Point mutations in a minibinder against a Streptomyces anti-sigma factor antagonist

The starting design was an 84-residue minibinder with four helices, modelled against an anti-sigma factor antagonist from Streptomyces.

Target sequence: MPPPQLNVYRHDRDTRALITLAGEIDLATAPQVSKALAECLPDGIRSIDVDLTAVTFCGASGLNAFLTAFRLVTDAGMTLRLHYPSQTMARVIEITGTGFLLHPVLTGRARSHRVPVAVGGAL

Starting binder sequence: GGLTREELAKILDEQLKDLASRYKKNAPLRRNFERIRLFVPYMDKEILEIVVAFVRRHLEMIEANGGTAEGLEAAERRARRRRQ

Backbone model:
Amino acid sequence: MPPPQLNVYRHDRDTRALITLAGEIDLATAPQVSKALAECLPDGIRSIDVDLTAVTFCGASGLNAFLTAFRLVTDAGMTLRLHYPSQTMARVIEITGTGFLLHPVLTGRARSHRVPVAVGGAL
Amino acid sequence: GGLTREELAKILDEQLKDLASRYKKNAPLRRNFERIRLFVPYMDKEILEIVVAFVRRHLEMIEANGGTAEGLEAAERRARRRRQ
């Protein structure tokens, strides 16, 4: 079996970054995802859209990378949204309650402002 | 208040082990739940609180539907068709 690999493509339009991922997201490749998402922070980007259409596998390390990035970018006032996850990935997201990665208006935006922001600010 | 990050991580680790066993007939899902356990030590407390709560509810739903992932999936399919 050849080792898994991941290609990461970024296309900026104004303040929007489209991150296209192709391949497998696992323990070996998840750092590439984390790096690409974090690099959007200093670049004046206000919204990040991640296209998962060509992702053939996204395991827990991918989910962790997206969750970590979500926290970082929303703390900076930016938005992050995943698009077109595989059926398996969508199911993992549903079961773990991380649907705000797909539908921030429906679950994350309303919930993220009430739960995490209030705790962080009140220390 | 409530539980520490370490306590939540321990709970989630046991929950993911349980989930994987419930999804043994769905290798992609089982593999994901087994692999998430590797990253539980690195999840911050706020994320753990969310994930623990949702996974607990999901396991409860499996129990309510015969204790199998297949039973729950069938029940979810019926509900979705009726609520189009």

All structures and changes in binding were computed predictions, and none was measured in the laboratory.

Binder residues L19, Y23, F33 and H58 clustered around target I95, while V51 and F54 on the binder's third helix covered target T96. Along the binder's second helix, P28, L29 and N32 lay against the target patch formed by T88, R91 and V92, and I36 and F39 reached the region around target A60. Binder D44 and E76 formed salt bridges with target R71 and R91, respectively. Each trial made one binder mutation in the running best, beginning with this design.

1. Relative to the starting design, F54G gave a far better predicted binder. On the third helix, F54 had rested against target T96 and G97, whereas glycine only grazed I95, T96 and G97. Since removing contact helped, the ring may have kept the helix from settling against the target. F54G was carried forward.

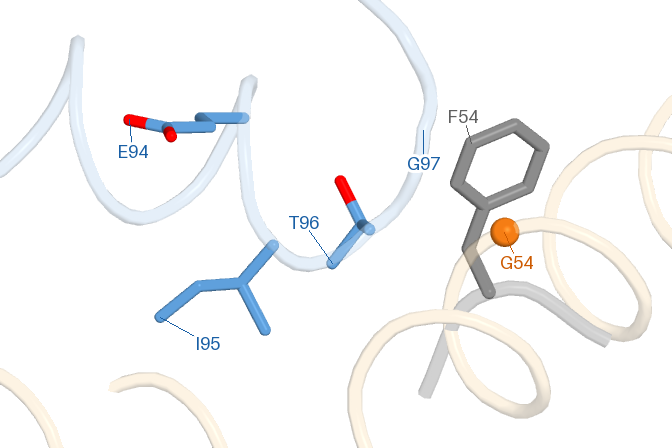
F54G beside target E94, I95, T96 and G97, with the old side chain in gray, the new residue in orange and target residues in blue. Only one of the repeated predictions is pictured each time, with dashes for its possible hydrogen bonds; the discussion ignores those that don't recur across predictions.

2. For the H58Y variant, predicted binding strength shrank sharply. Tyrosine kept the histidine's contact with target I95 and added a hydrogen bond to target R91. These contacts did not explain the loss, although the longer ring may have fitted this third-helix site poorly. H58 was retained.

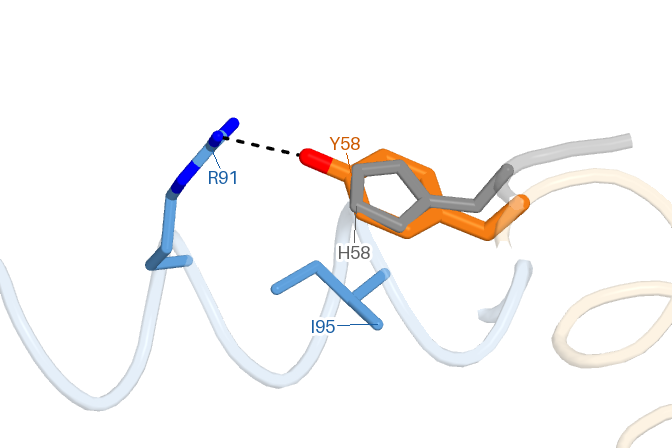
H58Y with target R91 and I95.

3. H58L was predicted to destabilize the complex greatly. Histidine had lain against target I95, but the leucine variant could not be placed reliably, so its contacts were unknown. Taken with the tyrosine result, this suggested that the site suited a compact, polar ring, and H58 stayed.

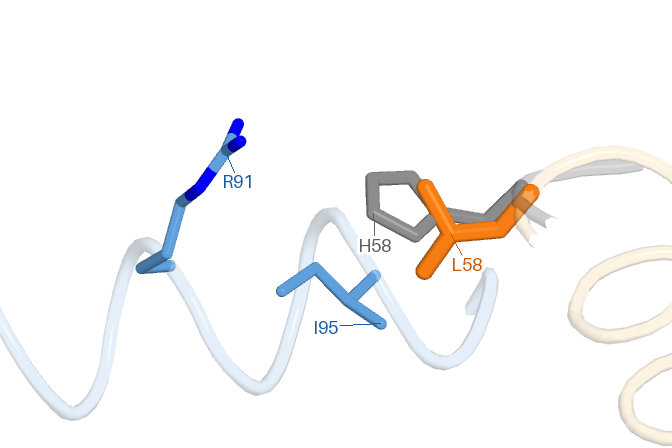
H58L near target R91 and I95, with the variant laid onto the earlier design's pose.

4. Compared with the running best, I47N made a much better predicted binder. Isoleucine, on the third helix, had touched only target L67. Asparagine preserved that contact and hydrogen-bonded to target N64, including its backbone, and to T68 and R71. Its amide, which can both donate and accept hydrogen bonds, probably satisfied a polar patch that a hydrocarbon could not. I47N joined F54G in the running best.

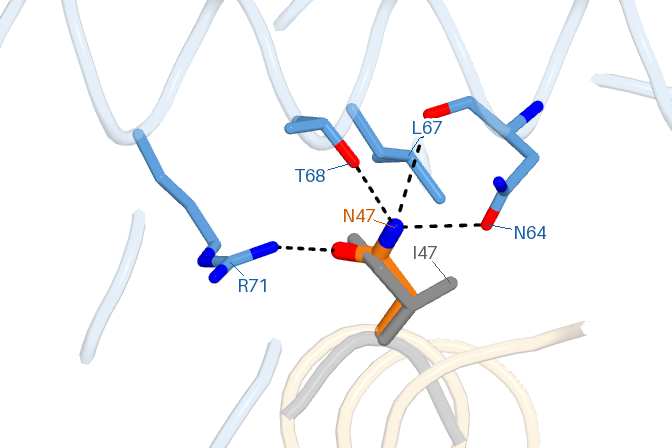
I47N with target N64, L67, T68 and R71, the old binder laid onto the new pose.

5. With N47T, computed binding strength fell steeply. Threonine still touched target L67 and hydrogen-bonded to R71, but the bonds to N64 and T68 disappeared, and binder F39 also lost contact with target N64. The short, branched side chain apparently could not span the patch. N47 was kept.

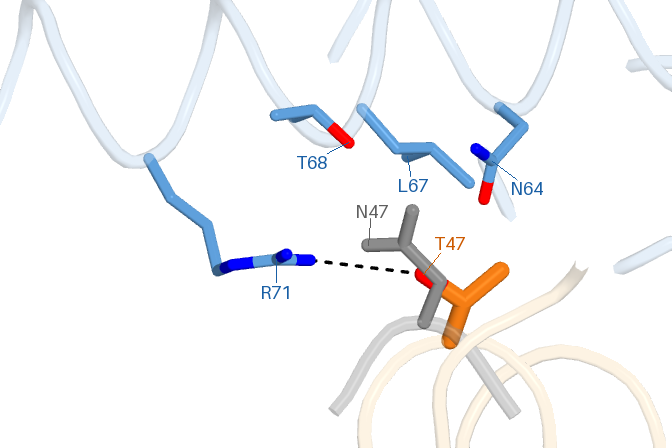
N47T with target N64, L67, T68 and R71.

6. R56W left the predicted stability of the complex about unchanged. Neither arginine nor tryptophan made lasting contact with the target from this third-helix position, which probably explained the tolerance. Binder L29 gained a contact with target I95 to no evident benefit, and the mutation was not adopted.

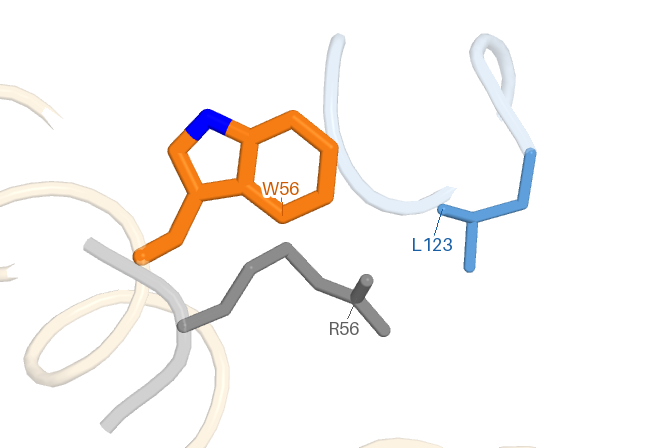
R56W with target L123.

7. L29H yielded a predicted binder roughly equivalent to the running best. Leucine, on the second helix, had leaned on target R91; histidine did so too, while reaching target I95 and hydrogen-bonding to E94. The binder moved, so that its P28 met target R91, its I36 traded target A60 for I95 and T96, and its Y23 left target I95. Gains and losses may have cancelled, and L29 was retained.

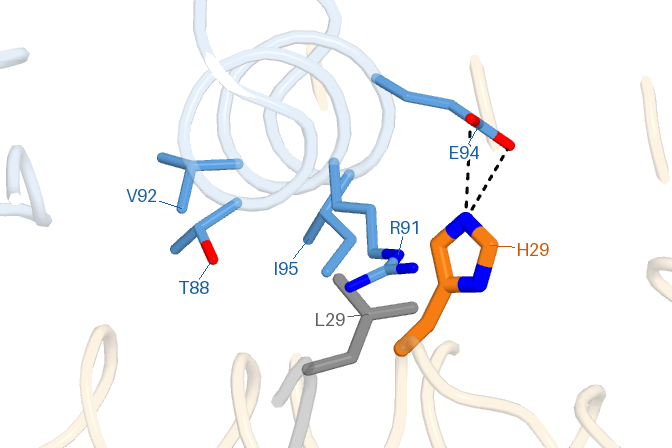
L29H with target T88, R91, V92, E94 and I95.

8. For the L19N variant, expected binding strength dropped greatly. Leucine on the first helix had touched target I95, whereas asparagine found no consistent partner on the target. The binder repositioned, with its Y23 leaving target I95, its L29 leaving target R91 and other second-helix contacts rearranging. A polar group probably disrupted the hydrophobic cluster around target I95. The mutation was discarded.

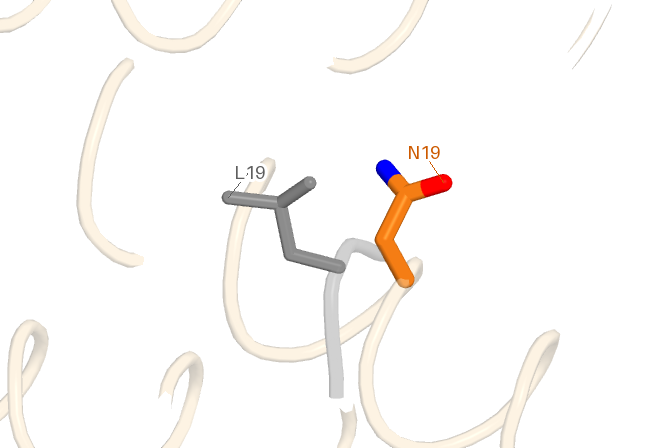
L19N, with the old binder laid onto the new pose and no target residue close enough to be drawn.

9. L29T strongly destabilized the modelled complex. Threonine touched target I95 in place of R91. Binder Y23 lost target I95, and binder I36 moved from target A60 to V92, I95 and T96. Similar rearrangements had been tolerated with histidine, so the lost contact with R91 was the likelier cause. The running best kept L29.

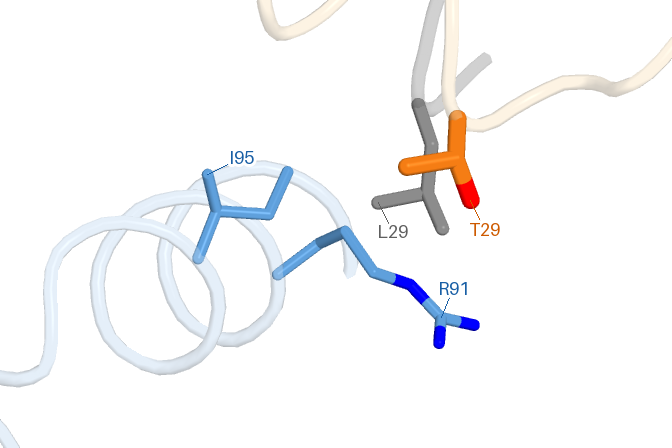
L29T with target R91 and I95, the old binder laid onto the new pose.

10. Against the running best, L29Y produced a far poorer predicted binder. Tyrosine lay against target R91 as leucine had, but the binder changed position and its E76 came near the likewise negative target E94. Contact with R91 was therefore not sufficient, and the large ring may have forced a less favorable placement. L29Y was set aside.

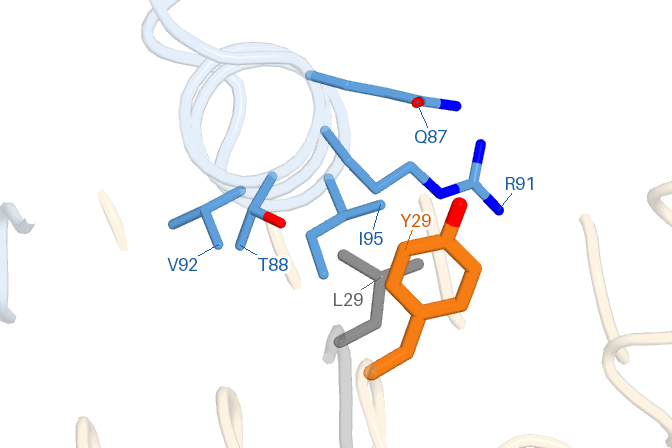
L29Y with target Q87, T88, R91, V92 and I95.

11. For N47E, predicted binding weakened greatly. Glutamate formed a salt bridge with target R71 and hydrogen-bonded to T68 and its backbone, but gave up the bonds to N64 and the contact with L67. Binder E76 also approached target E94. The new charge pair apparently could not replace the shorter, neutral amide's fit, and N47 stayed.

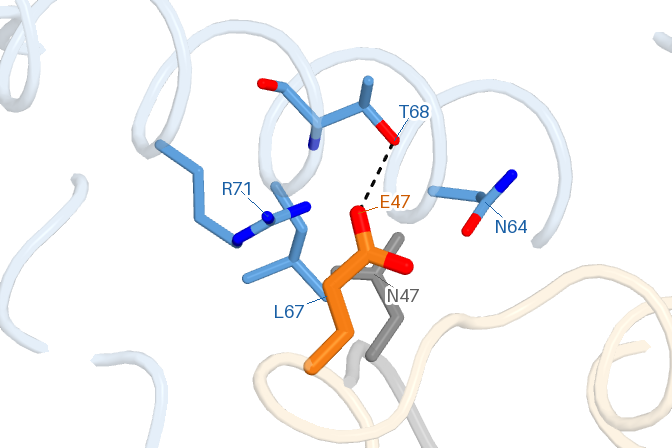
N47E with target N64, L67, T68 and R71.

12. L29A was computed to make the complex much less stable. Alanine only brushed target R91, and the binder shifted, its Y23 losing target I95 and its I36 exchanging target A60 for V92. A methyl group was probably too small to supply leucine's support against R91. The mutation was not kept.

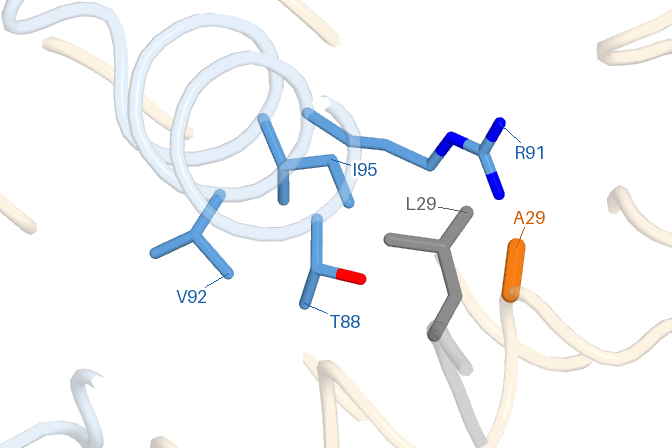
L29A with target T88, R91, V92 and I95.

13. Relative to the running best, F33Y gave a much poorer predicted binder. Both rings touched target I95 from the second helix, so the contacts offered no explanation. One possibility was the cost of burying a hydroxyl group in nonpolar surroundings. F33 was retained.

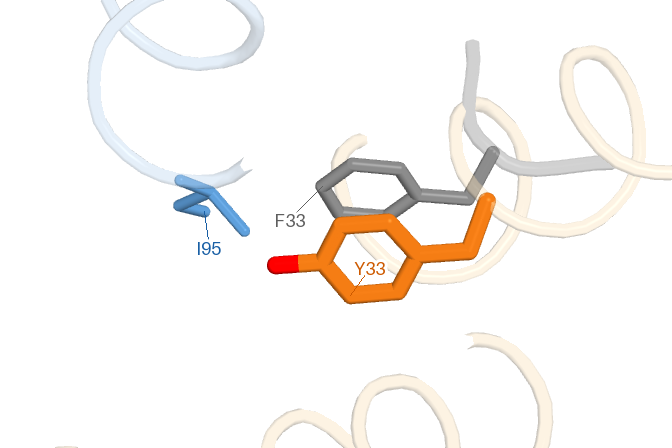
F33Y with target I95.

14. In the N47S variant, modelled binding strength declined sharply. Serine touched target N64 and L67 and kept hydrogen bonds to N64 and R71, but lacked those to T68 and the N64 backbone. Like threonine and glutamate, it reproduced only part of asparagine's network, which suggested that the whole arrangement mattered. N47 remained.

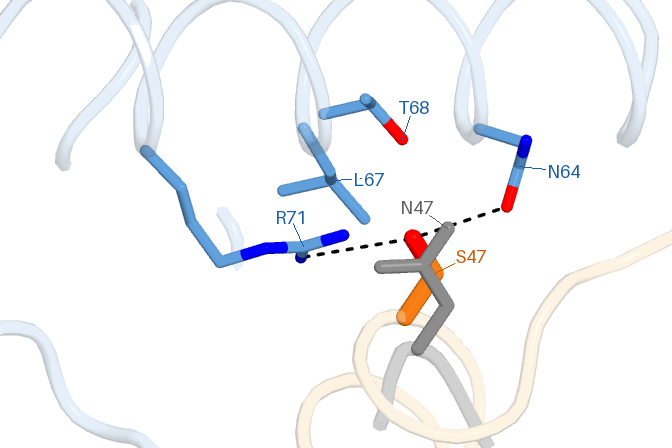
N47S with target N64, L67, T68 and R71.

15. F33W greatly destabilized the predicted complex. Tryptophan reached target V92 and T96 as well as I95, so the loss did not reflect any shortage of contact. Both replacements for F33 were larger than phenylalanine, consistent with a site that had little spare room. The running best was unchanged.

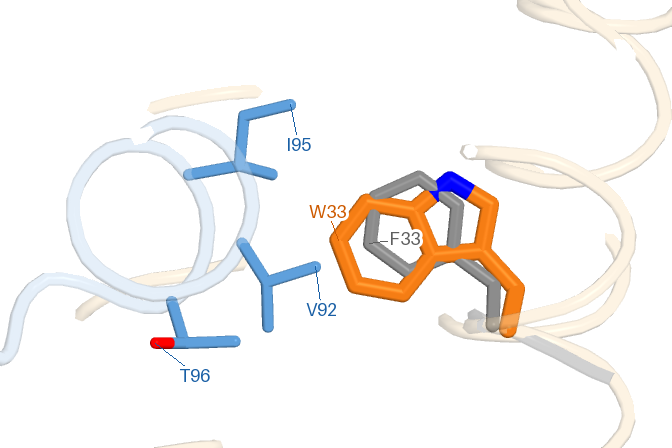
F33W with target V92, I95 and T96.

16. F39E made a better predicted binder than the running best. On the second helix, phenylalanine had covered target L27, A60, S61 and N64. Glutamate lay against target D26, L27 and A60 and hydrogen-bonded to the backbone of L27, A60 and S61 and to the S61 side chain. Backbone NH groups and hydroxyls suit a carboxylate, which may have outweighed repulsion from D26. Changes elsewhere may also have counted: binder R35 gained a salt bridge with target E24, binder N32 moved from target V92 to F57 and T88, and binder D44 lost its salt bridge with target R71. F39E was carried forward.

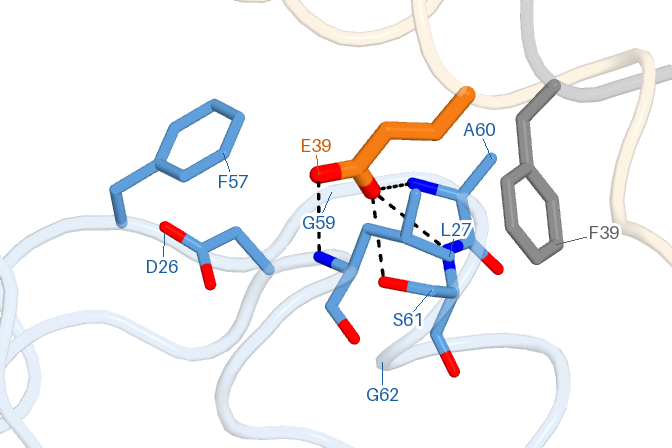
F39E with target D26, L27, F57, G59, A60, S61 and G62.

17. For the L3P variant, predicted binding strength persisted at about the same level. The position lay in a loop near the binder's N terminus, where neither residue engaged the target consistently, so proline's rigidity probably mattered little. L3P was not adopted.

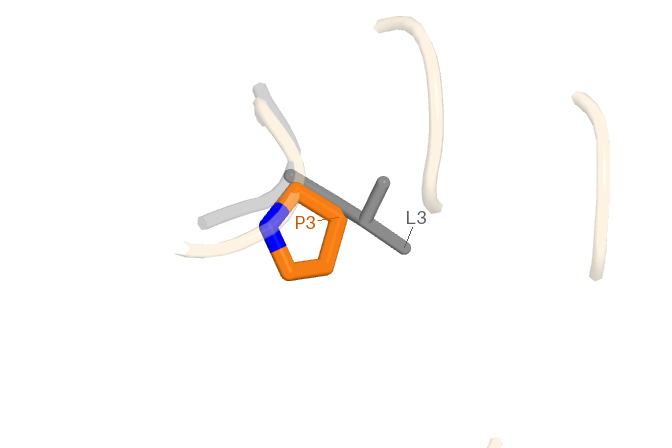
L3P, with no target residue close enough to be drawn.

18. L29N was predicted to destabilize the complex. Leucine's contact with target R91 gave way to glancing contacts with T88 and R91. Binder Y23, N32 and I36 also lost target I95, F57 and G59, respectively. Asparagine probably offered too little surface to rest against R91, and L29 was kept.

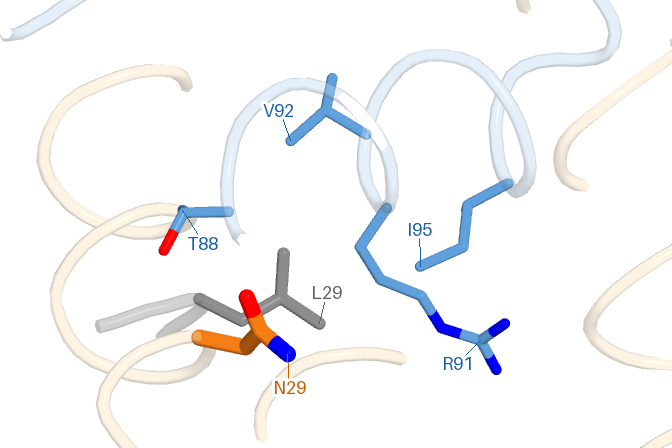
L29N with target T88, R91, V92 and I95.

The best design overall combined F54G, I47N and F39E. It was predicted to bind far better than the starting design, and its interface was modelled with confidence.

Final binder sequence: GGLTREELAKILDEQLKDLASRYKKNAPLRRNFERIRLEVPYMDKENLEIVVAGVRRHLEMIEANGGTAEGLEAAERRARRRRQ

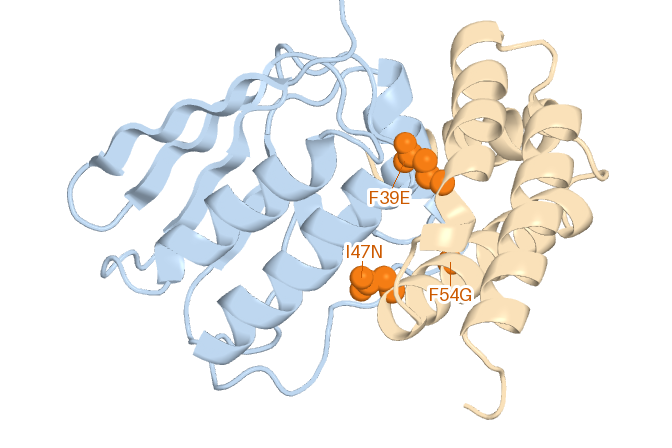
The whole final complex, with the target in pale blue, the binder in pale orange and the side chains that differ from the start as orange spheres.

The predictions favored a binder that combined a close, largely hydrophobic fit around target I95 and T96 with specific polar contacts elsewhere. Binder L19, Y23, F33 and H58 surrounded target I95, and binder V51 and V55 covered target T96. Among the residues tested, this region preferred leucine at binder position 19, phenylalanine at 33 and histidine at 58, with glycine in place of a bulky ring at 54. Position 29 called for a medium-sized side chain able to lie against target R91, with leucine and histidine about equal.

At the polar sites, the predictions favored asparagine at binder position 47, bridging target N64, T68 and R71, and glutamate at 39, bonding to the target backbone at L27, A60 and S61. Binder positions 3 and 56 tolerated the mutations tried. The changes to avoid were a polar amide at 19, larger rings at 33, tyrosine or leucine at 58, smaller or much bulkier residues at 29, and replacements at 47 that kept only part of the hydrogen-bond network, even when they added a salt bridge.